# Minibinder design against a Paraglaciecola MliC family protein

The binder covered a patch of strands and adjoining loops on an MliC family protein from Paraglaciecola, where acidic side chains lay among aromatic and aliphatic ones. It was a helical minibinder of 75 residues.

Target sequence: MFRFHKKYILLIVSMVLTACGQSTEMTSEQEYYEVTYDCERGQPILVHFYKEQELAELIREGQVTELKQEPSASGYYYTNMKVSIRGKGNELTLEIGRMAAITCRAR

Starting binder: SEELERFRRRFRREYAPSIAAMYRFFRRNFGRKRGIELTNEFYRRYRAADEAGRERIIDEIFRLYLAARAARAAQ

In silico complex, binder last:
Amino acid sequence: MFRFHKKYILLIVSMVLTACGQSTEMTSEQEYYEVTYDCERGQPILVHFYKEQELAELIREGQVTELKQEPSASGYYYTNMKVSIRGKGNELTLEIGRMAAITCRAR
Amino acid sequence: SEELERFRRRFRREYAPSIAAMYRFFRRNFGRKRGIELTNEFYRRYRAADEAGRERIIDEIFRLYLAARAARAAQ
């Protein structure tokens, strides 16, 4: 379920011991997980979720779009004011401008 | 050059097959914001190009890569 695209930590020798075994995020690549969704209309989409950075990347129809997390009463909500994704569980709702919402489901 | 030929082969194999793969290349070498911009520009051009055009695009990407590498080495 959770896919790590994280490289292991490059530590400067002068730094302190890691006590509890949890890895520090690499400076060159941030940890994210990736989900593919099948949509009721259009082609499948791919989303990269960056949990610690409160952002997502929507990969759709040959474009990568960065979306910022915003407050939501339920589930998640990421938007750049023109494109948004909302989700809970295996469902994602995609909205682009004034187009009718598109319902997608995780593969 | 020999480095260019190695770059062409690797790029075609590992990074050109999909937008996600190409974005991995640009994000790694230019960061997330600039990587997104470069990916959106080059992926669209790459998909639309014929074989010769794709090779010229890879050569252009190689020159950007070299410039980025040189800038990092100077810091």

All structures and binding changes here were computational predictions, not observations. Each step made swaps in the baseline, the best binder up to that point.

Step 1. Arginine 32 to tryptophan was flagged for a large predicted affinity loss. On the binder's third helix, Arg32 had formed a salt bridge with target Glu66 and a hydrogen bond with target Gln30. Tryptophan lay against the target's Gln30, Tyr50 and Leu55 but made neither bond, suggesting that bulk could not replace charge.

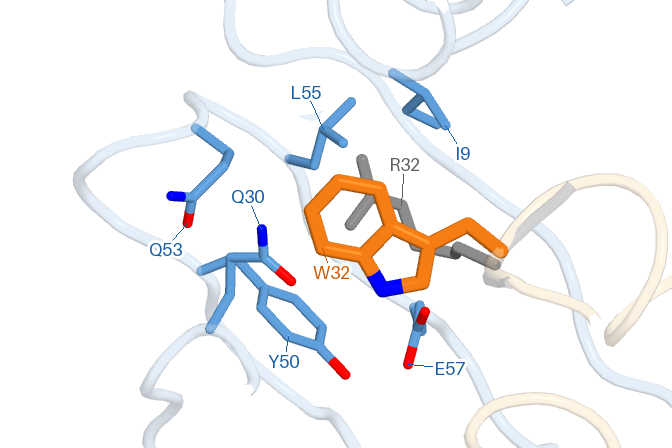
Arginine 32 to tryptophan near target Gln30, Tyr50 and Leu55, with the old side chain gray, the new one orange and target residues blue. In every panel, a dashed line is a polar contact in that particular model; the discussion ignores those that don't recur across predictions.

Step 2. In predicted binding, arginine 28 to glutamine with isoleucine 36 to proline fell far behind the baseline. Arg28 had only grazed target Glu29, while Ile36 had rested on target Val64. The variant could not be placed reliably. Proline may have disrupted the third helix, though neither swap was tried alone.

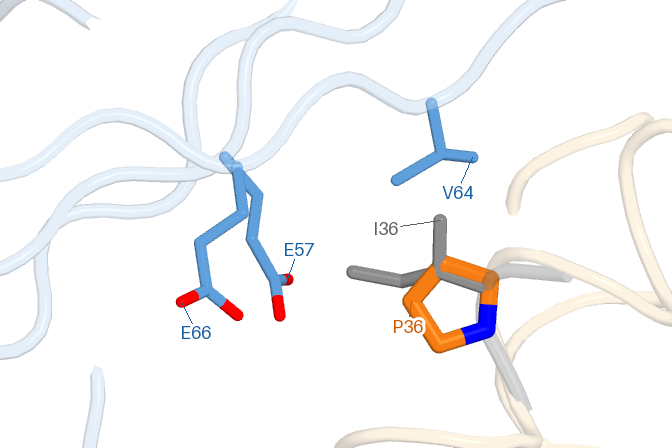
Isoleucine 36 to proline, overlaid on the earlier pose near target Glu57, Val64 and Glu66.

Step 3. The variant with isoleucine 36 to arginine and tyrosine 43 to glutamine was the weaker predicted binder. Arg36 kept the contact with target Val64 and added salt bridges to target Glu57 and Glu66. Gln43, like the tyrosine, touched target Gly62. These contacts did not explain the loss.

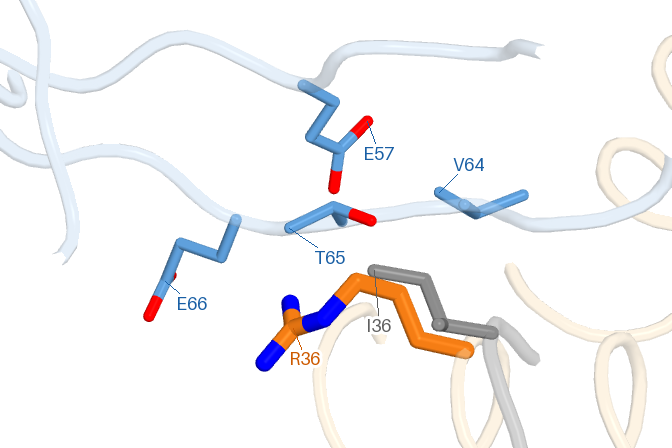
Isoleucine 36 to arginine beside target Glu57, Val64 and Glu66.

Step 4. With isoleucine 19 to threonine and alanine 20 to glutamate, both in the second helix, the modelled complex bound more tightly. Thr19 traded target Val64 for Ile59, retaining Gly62 and Gln63. Where alanine had scarcely reached target Leu46, Glu20 lay against Leu46 and Ile59, despite the like charge of nearby target Glu34. Better packing may have outweighed that repulsion. Both swaps entered the baseline.

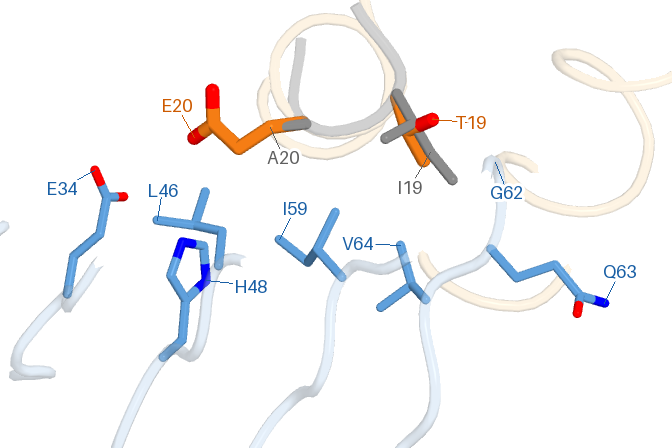
Isoleucine 19 to threonine and alanine 20 to glutamate near target Glu34, Leu46 and Ile59.

Step 5. Isoleucine 36 to arginine, now alone, left predicted affinity about the same. Arginine again paired with target Glu57 and Glu66, but binder Arg32 lost its contacts with target Gln30 and Leu55. The two arginines may have competed for one acidic patch. Ile36 stayed.

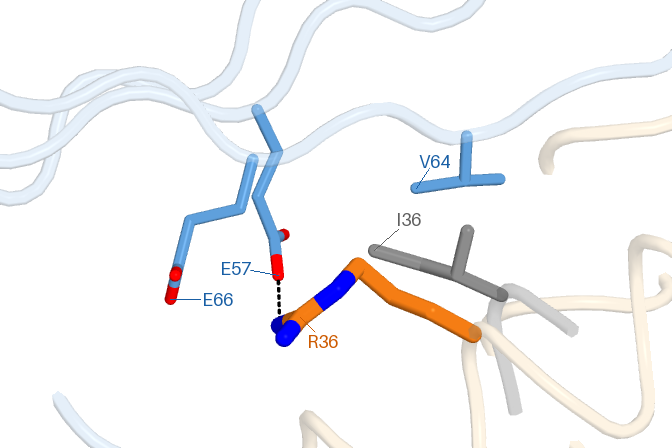
Isoleucine 36 to arginine with target Glu57, Val64 and Glu66.

Step 6. Threonine 19 to glutamate with glutamate 20 to methionine drew a flag for a large predicted affinity loss. The old pair had covered target Leu46, Ile59, Gly62 and Gln63, whereas the variant had no dependable docking position. Burying a charge near target Ile59 might have been costly, but the swaps' effects could not be separated.

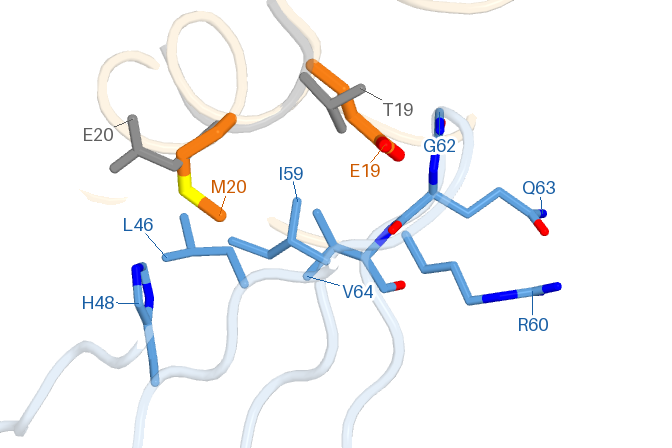
Threonine 19 to glutamate and glutamate 20 to methionine, overlaid on the earlier pose near target Leu46, Ile59 and Gly62.

Step 7. For predicted binding, arginine 32 to phenylalanine with glutamine 75 to aspartate was a setback. Phe32 touched target Gln30 and Tyr50 but gave up the baseline's salt bridges to target Glu57 and Glu66. Position 75 had no lasting target contact in either form, making the lost bridges the likelier cause.

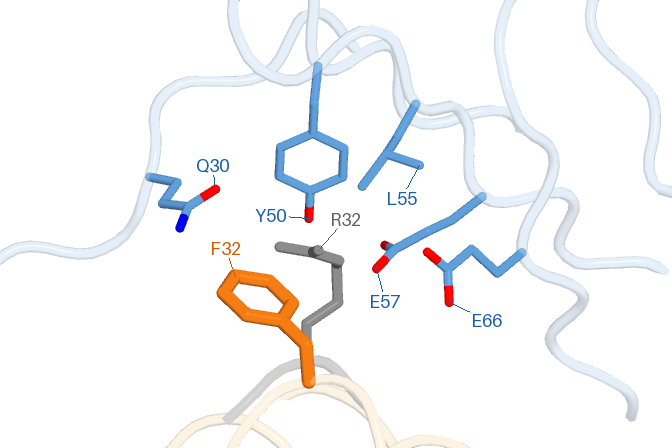
Arginine 32 to phenylalanine among target Gln30, Tyr50, Glu57 and Glu66.

Step 8. Built with glutamate 20 to lysine and lysine 33 to glutamate, the next variant was predicted to be neither stronger nor weaker. Lys20 turned the repulsion from target Glu34 into a salt bridge but no longer touched target Ile59. Position 33 made no stable contact either way. Lost packing may have offset the better charge match, and neither swap was kept.

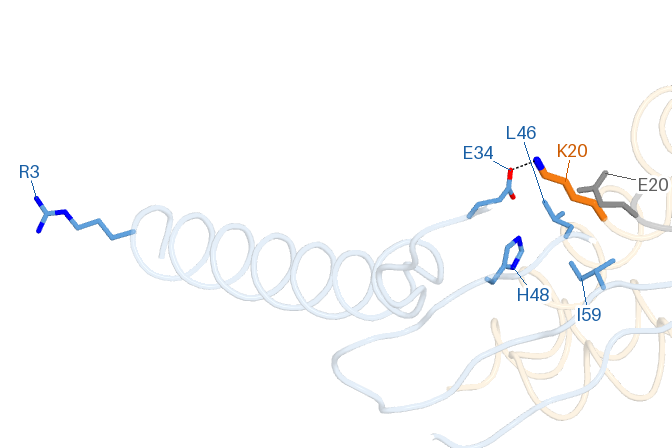
Glutamate 20 to lysine near target Glu34, Leu46 and Ile59.

Step 9. The complex carrying arginine 32 to lysine was predicted to bind less tightly. Lysine preserved both salt bridges but lost the hydrogen bond to target Gln30 and the packing against target Tyr50, Leu55 and Glu57. Charge alone seemed insufficient without arginine's broad, flat guanidinium group.

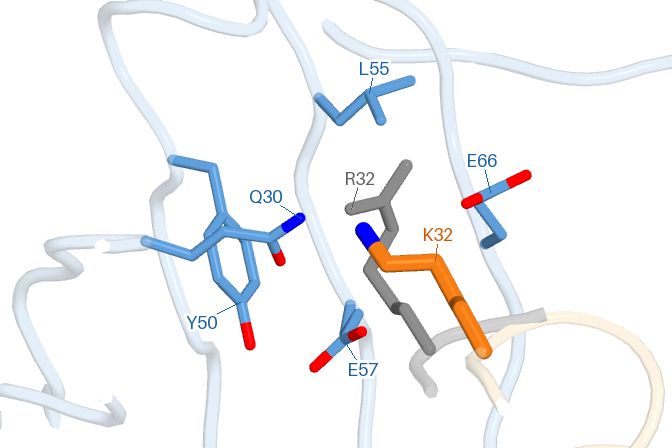
Arginine 32 to lysine among target Tyr50, Leu55, Glu57 and Glu66.

Step 10. Glutamate 20 to tyrosine severely compromised predicted affinity. Tyr20 retained target Leu46 and Ile59, reached His48 and hydrogen-bonded to Tyr32. However, binder Tyr23 lost target His48, and binder Arg27 lost target Tyr32. The ring may have crowded its neighbors away from their partners.

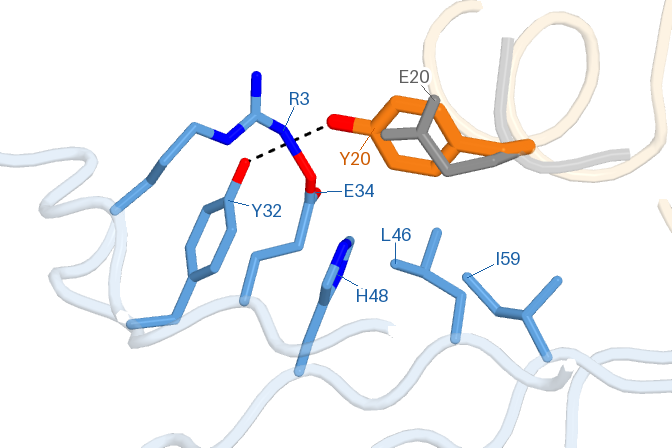
Glutamate 20 to tyrosine near target Tyr32, Leu46, His48 and Ile59.

Step 11. Proline 17 to glycine was flagged as probably making no difference to predicted affinity. Neither residue in this binder loop held a target contact, although binder Arg32 lost its bridge to target Glu66. Pro17 was retained.

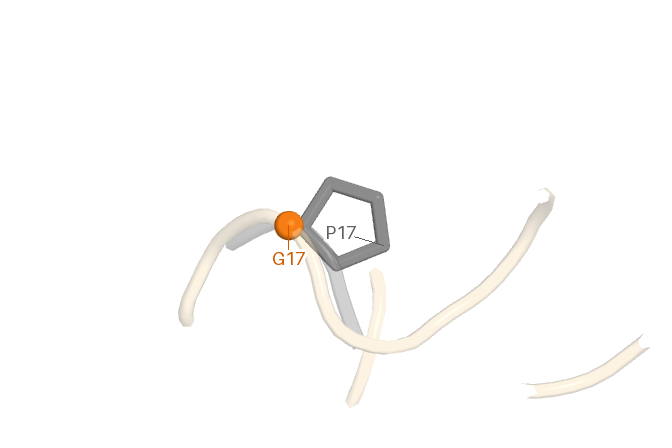
Proline 17 to glycine, with no target residue close enough to draw.

Step 12. In computed binding, isoleucine 36 to phenylalanine was a move backward. The ring kept the contact with target Val64 and extended to Glu66. An aromatic group beside that carboxylate may have been unfavorable, though the contacts offered no clear explanation.

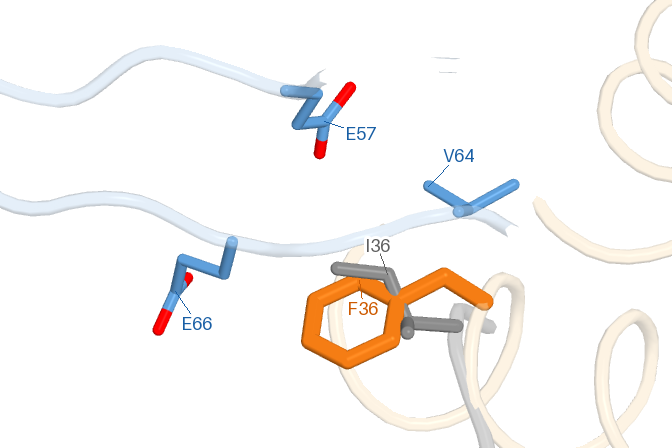
Isoleucine 36 to phenylalanine beside target Val64 and Glu66.

Step 13. The variant combining alanine 16 to glycine and arginine 44 to lysine was the stronger predicted binder. Position 16, in the first helix, remained without a steady contact. Unlike the baseline's arginine, Lys44 settled against target Gly62 and Gln63, and binder Thr39 reached target Val64. This suggested closer seating of the third helix, though either swap could have contributed. Both were carried forward.

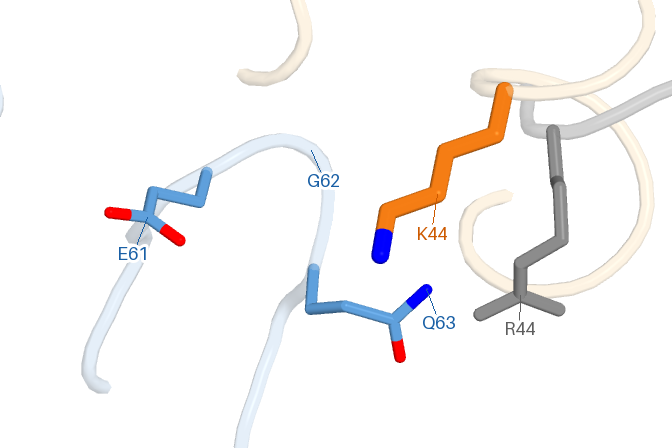
Arginine 44 to lysine beside target Glu61, Gly62 and Gln63.

Step 14. With arginine 24 to glutamine, the complex was predicted to bind more tightly. Arg24 had made no lasting contact, whereas the shorter, neutral glutamine hydrogen-bonded to target Tyr32. Binder Arg32 also gained a salt bridge to target Glu57. The added bonds plausibly explained the gain, and this variant became the baseline.

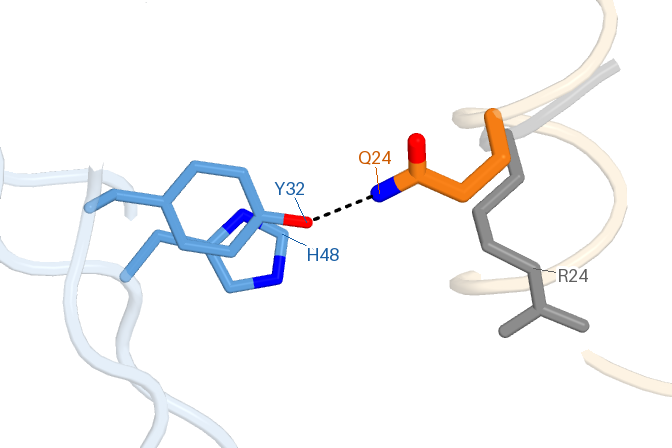
Arginine 24 to glutamine near target Tyr32 and His48.

Step 15. Tyrosine 43 to glutamine left predicted affinity essentially intact. Glutamine only brushed target Gly62, where the ring had rested, and binder Lys44 lost its contacts with target Glu61, Gly62 and Gln63. These peripheral contacts apparently mattered little in this variant. Tyr43 stayed.

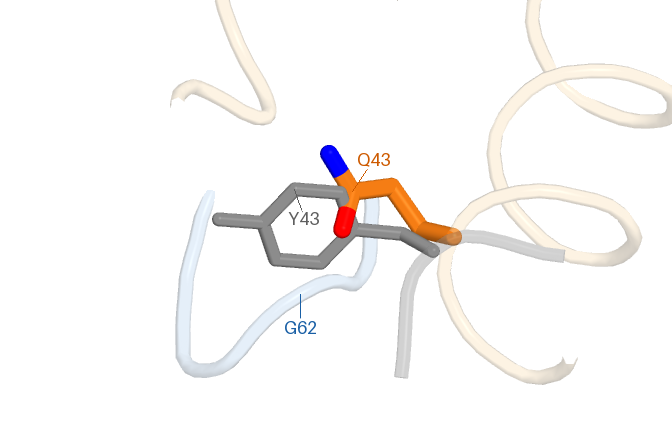
Tyrosine 43 to glutamine beside target Gly62.

Step 16. Arginine 27 to valine with tyrosine 43 to glutamine was flagged for a predicted affinity loss. Arg27 had hydrogen-bonded to target Tyr32 and Tyr50, but the short, nonpolar valine merely grazed target Lys7. Gln43 still touched target Gly62. Since that swap alone had been neutral on this baseline, losing Arg27 was the probable cause.

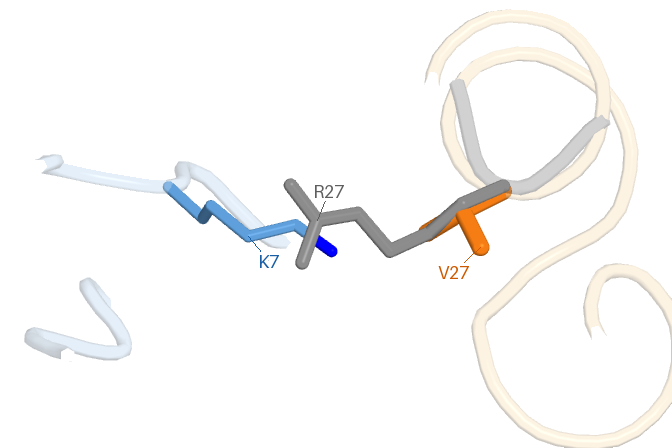
Arginine 27 to valine near target Lys7, with the old binder overlaid on the new pose.

Step 17. In predicted binding, arginine 32 to tyrosine with lysine 44 to arginine fell short of the baseline. Binder Tyr32 replaced the salt bridges to target Glu57 and Glu66 with hydrogen bonds and lost target Tyr50 and Leu55. Arg44 kept the bond to target Glu61's backbone but left Gly62. Either swap could have contributed.

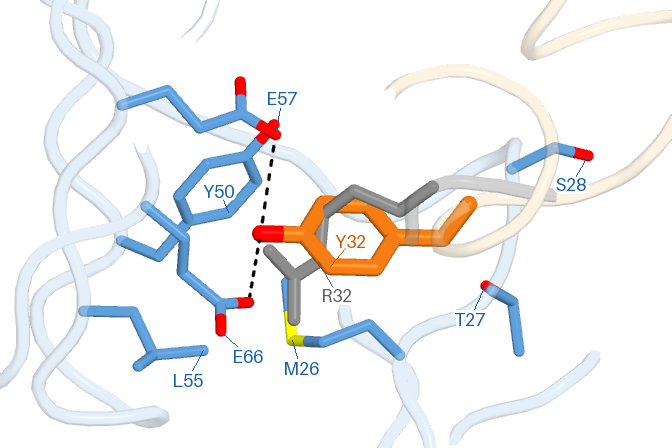
Arginine 32 to tyrosine near target Tyr50, Leu55, Glu57 and Glu66.

The best design came from step 14 and carried Gly16, Thr19, Glu20, Gln24 and Lys44. It was predicted to bind far better than the start, with a confidently modelled interface.

Final binder: SEELERFRRRFRREYGPSTEAMYQFFRRNFGRKRGIELTNEFYKRYRAADEAGRERIIDEIFRLYLAARAARAAQ

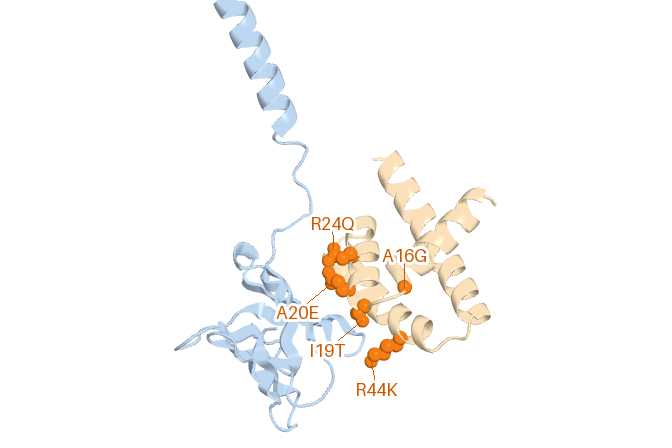
The final complex, with the target pale blue, the binder pale orange and the changed side chains as orange spheres.

The predictions favored arginine at binder position 32, combining salt bridges to target Glu57 and Glu66 with packing on Tyr50 and Leu55. On the second helix, they favored Arg27 and Gln24 as hydrogen-bonding partners for target Tyr32, with Arg27 also reaching Tyr50. Binder Tyr23, never swapped, lay across target His48, Glu57 and Val64. The preferred pair beside target Ile59 and Leu46 was a small Thr19 and a flexible Glu20.

On the third helix, aliphatic Ile36 suited target Val64, and the untested Asn40 bonded to that residue's backbone. Lysine at binder position 44, favored together with Gly16, met the target's loop at Glu61 and Gly62. The predictions argued against aromatic rings at binder positions 20, 32 and 36, lysine at 32, valine at 27 and probably proline at 36. Extra salt bridges brought no predicted gain where existing contacts were lost alongside them.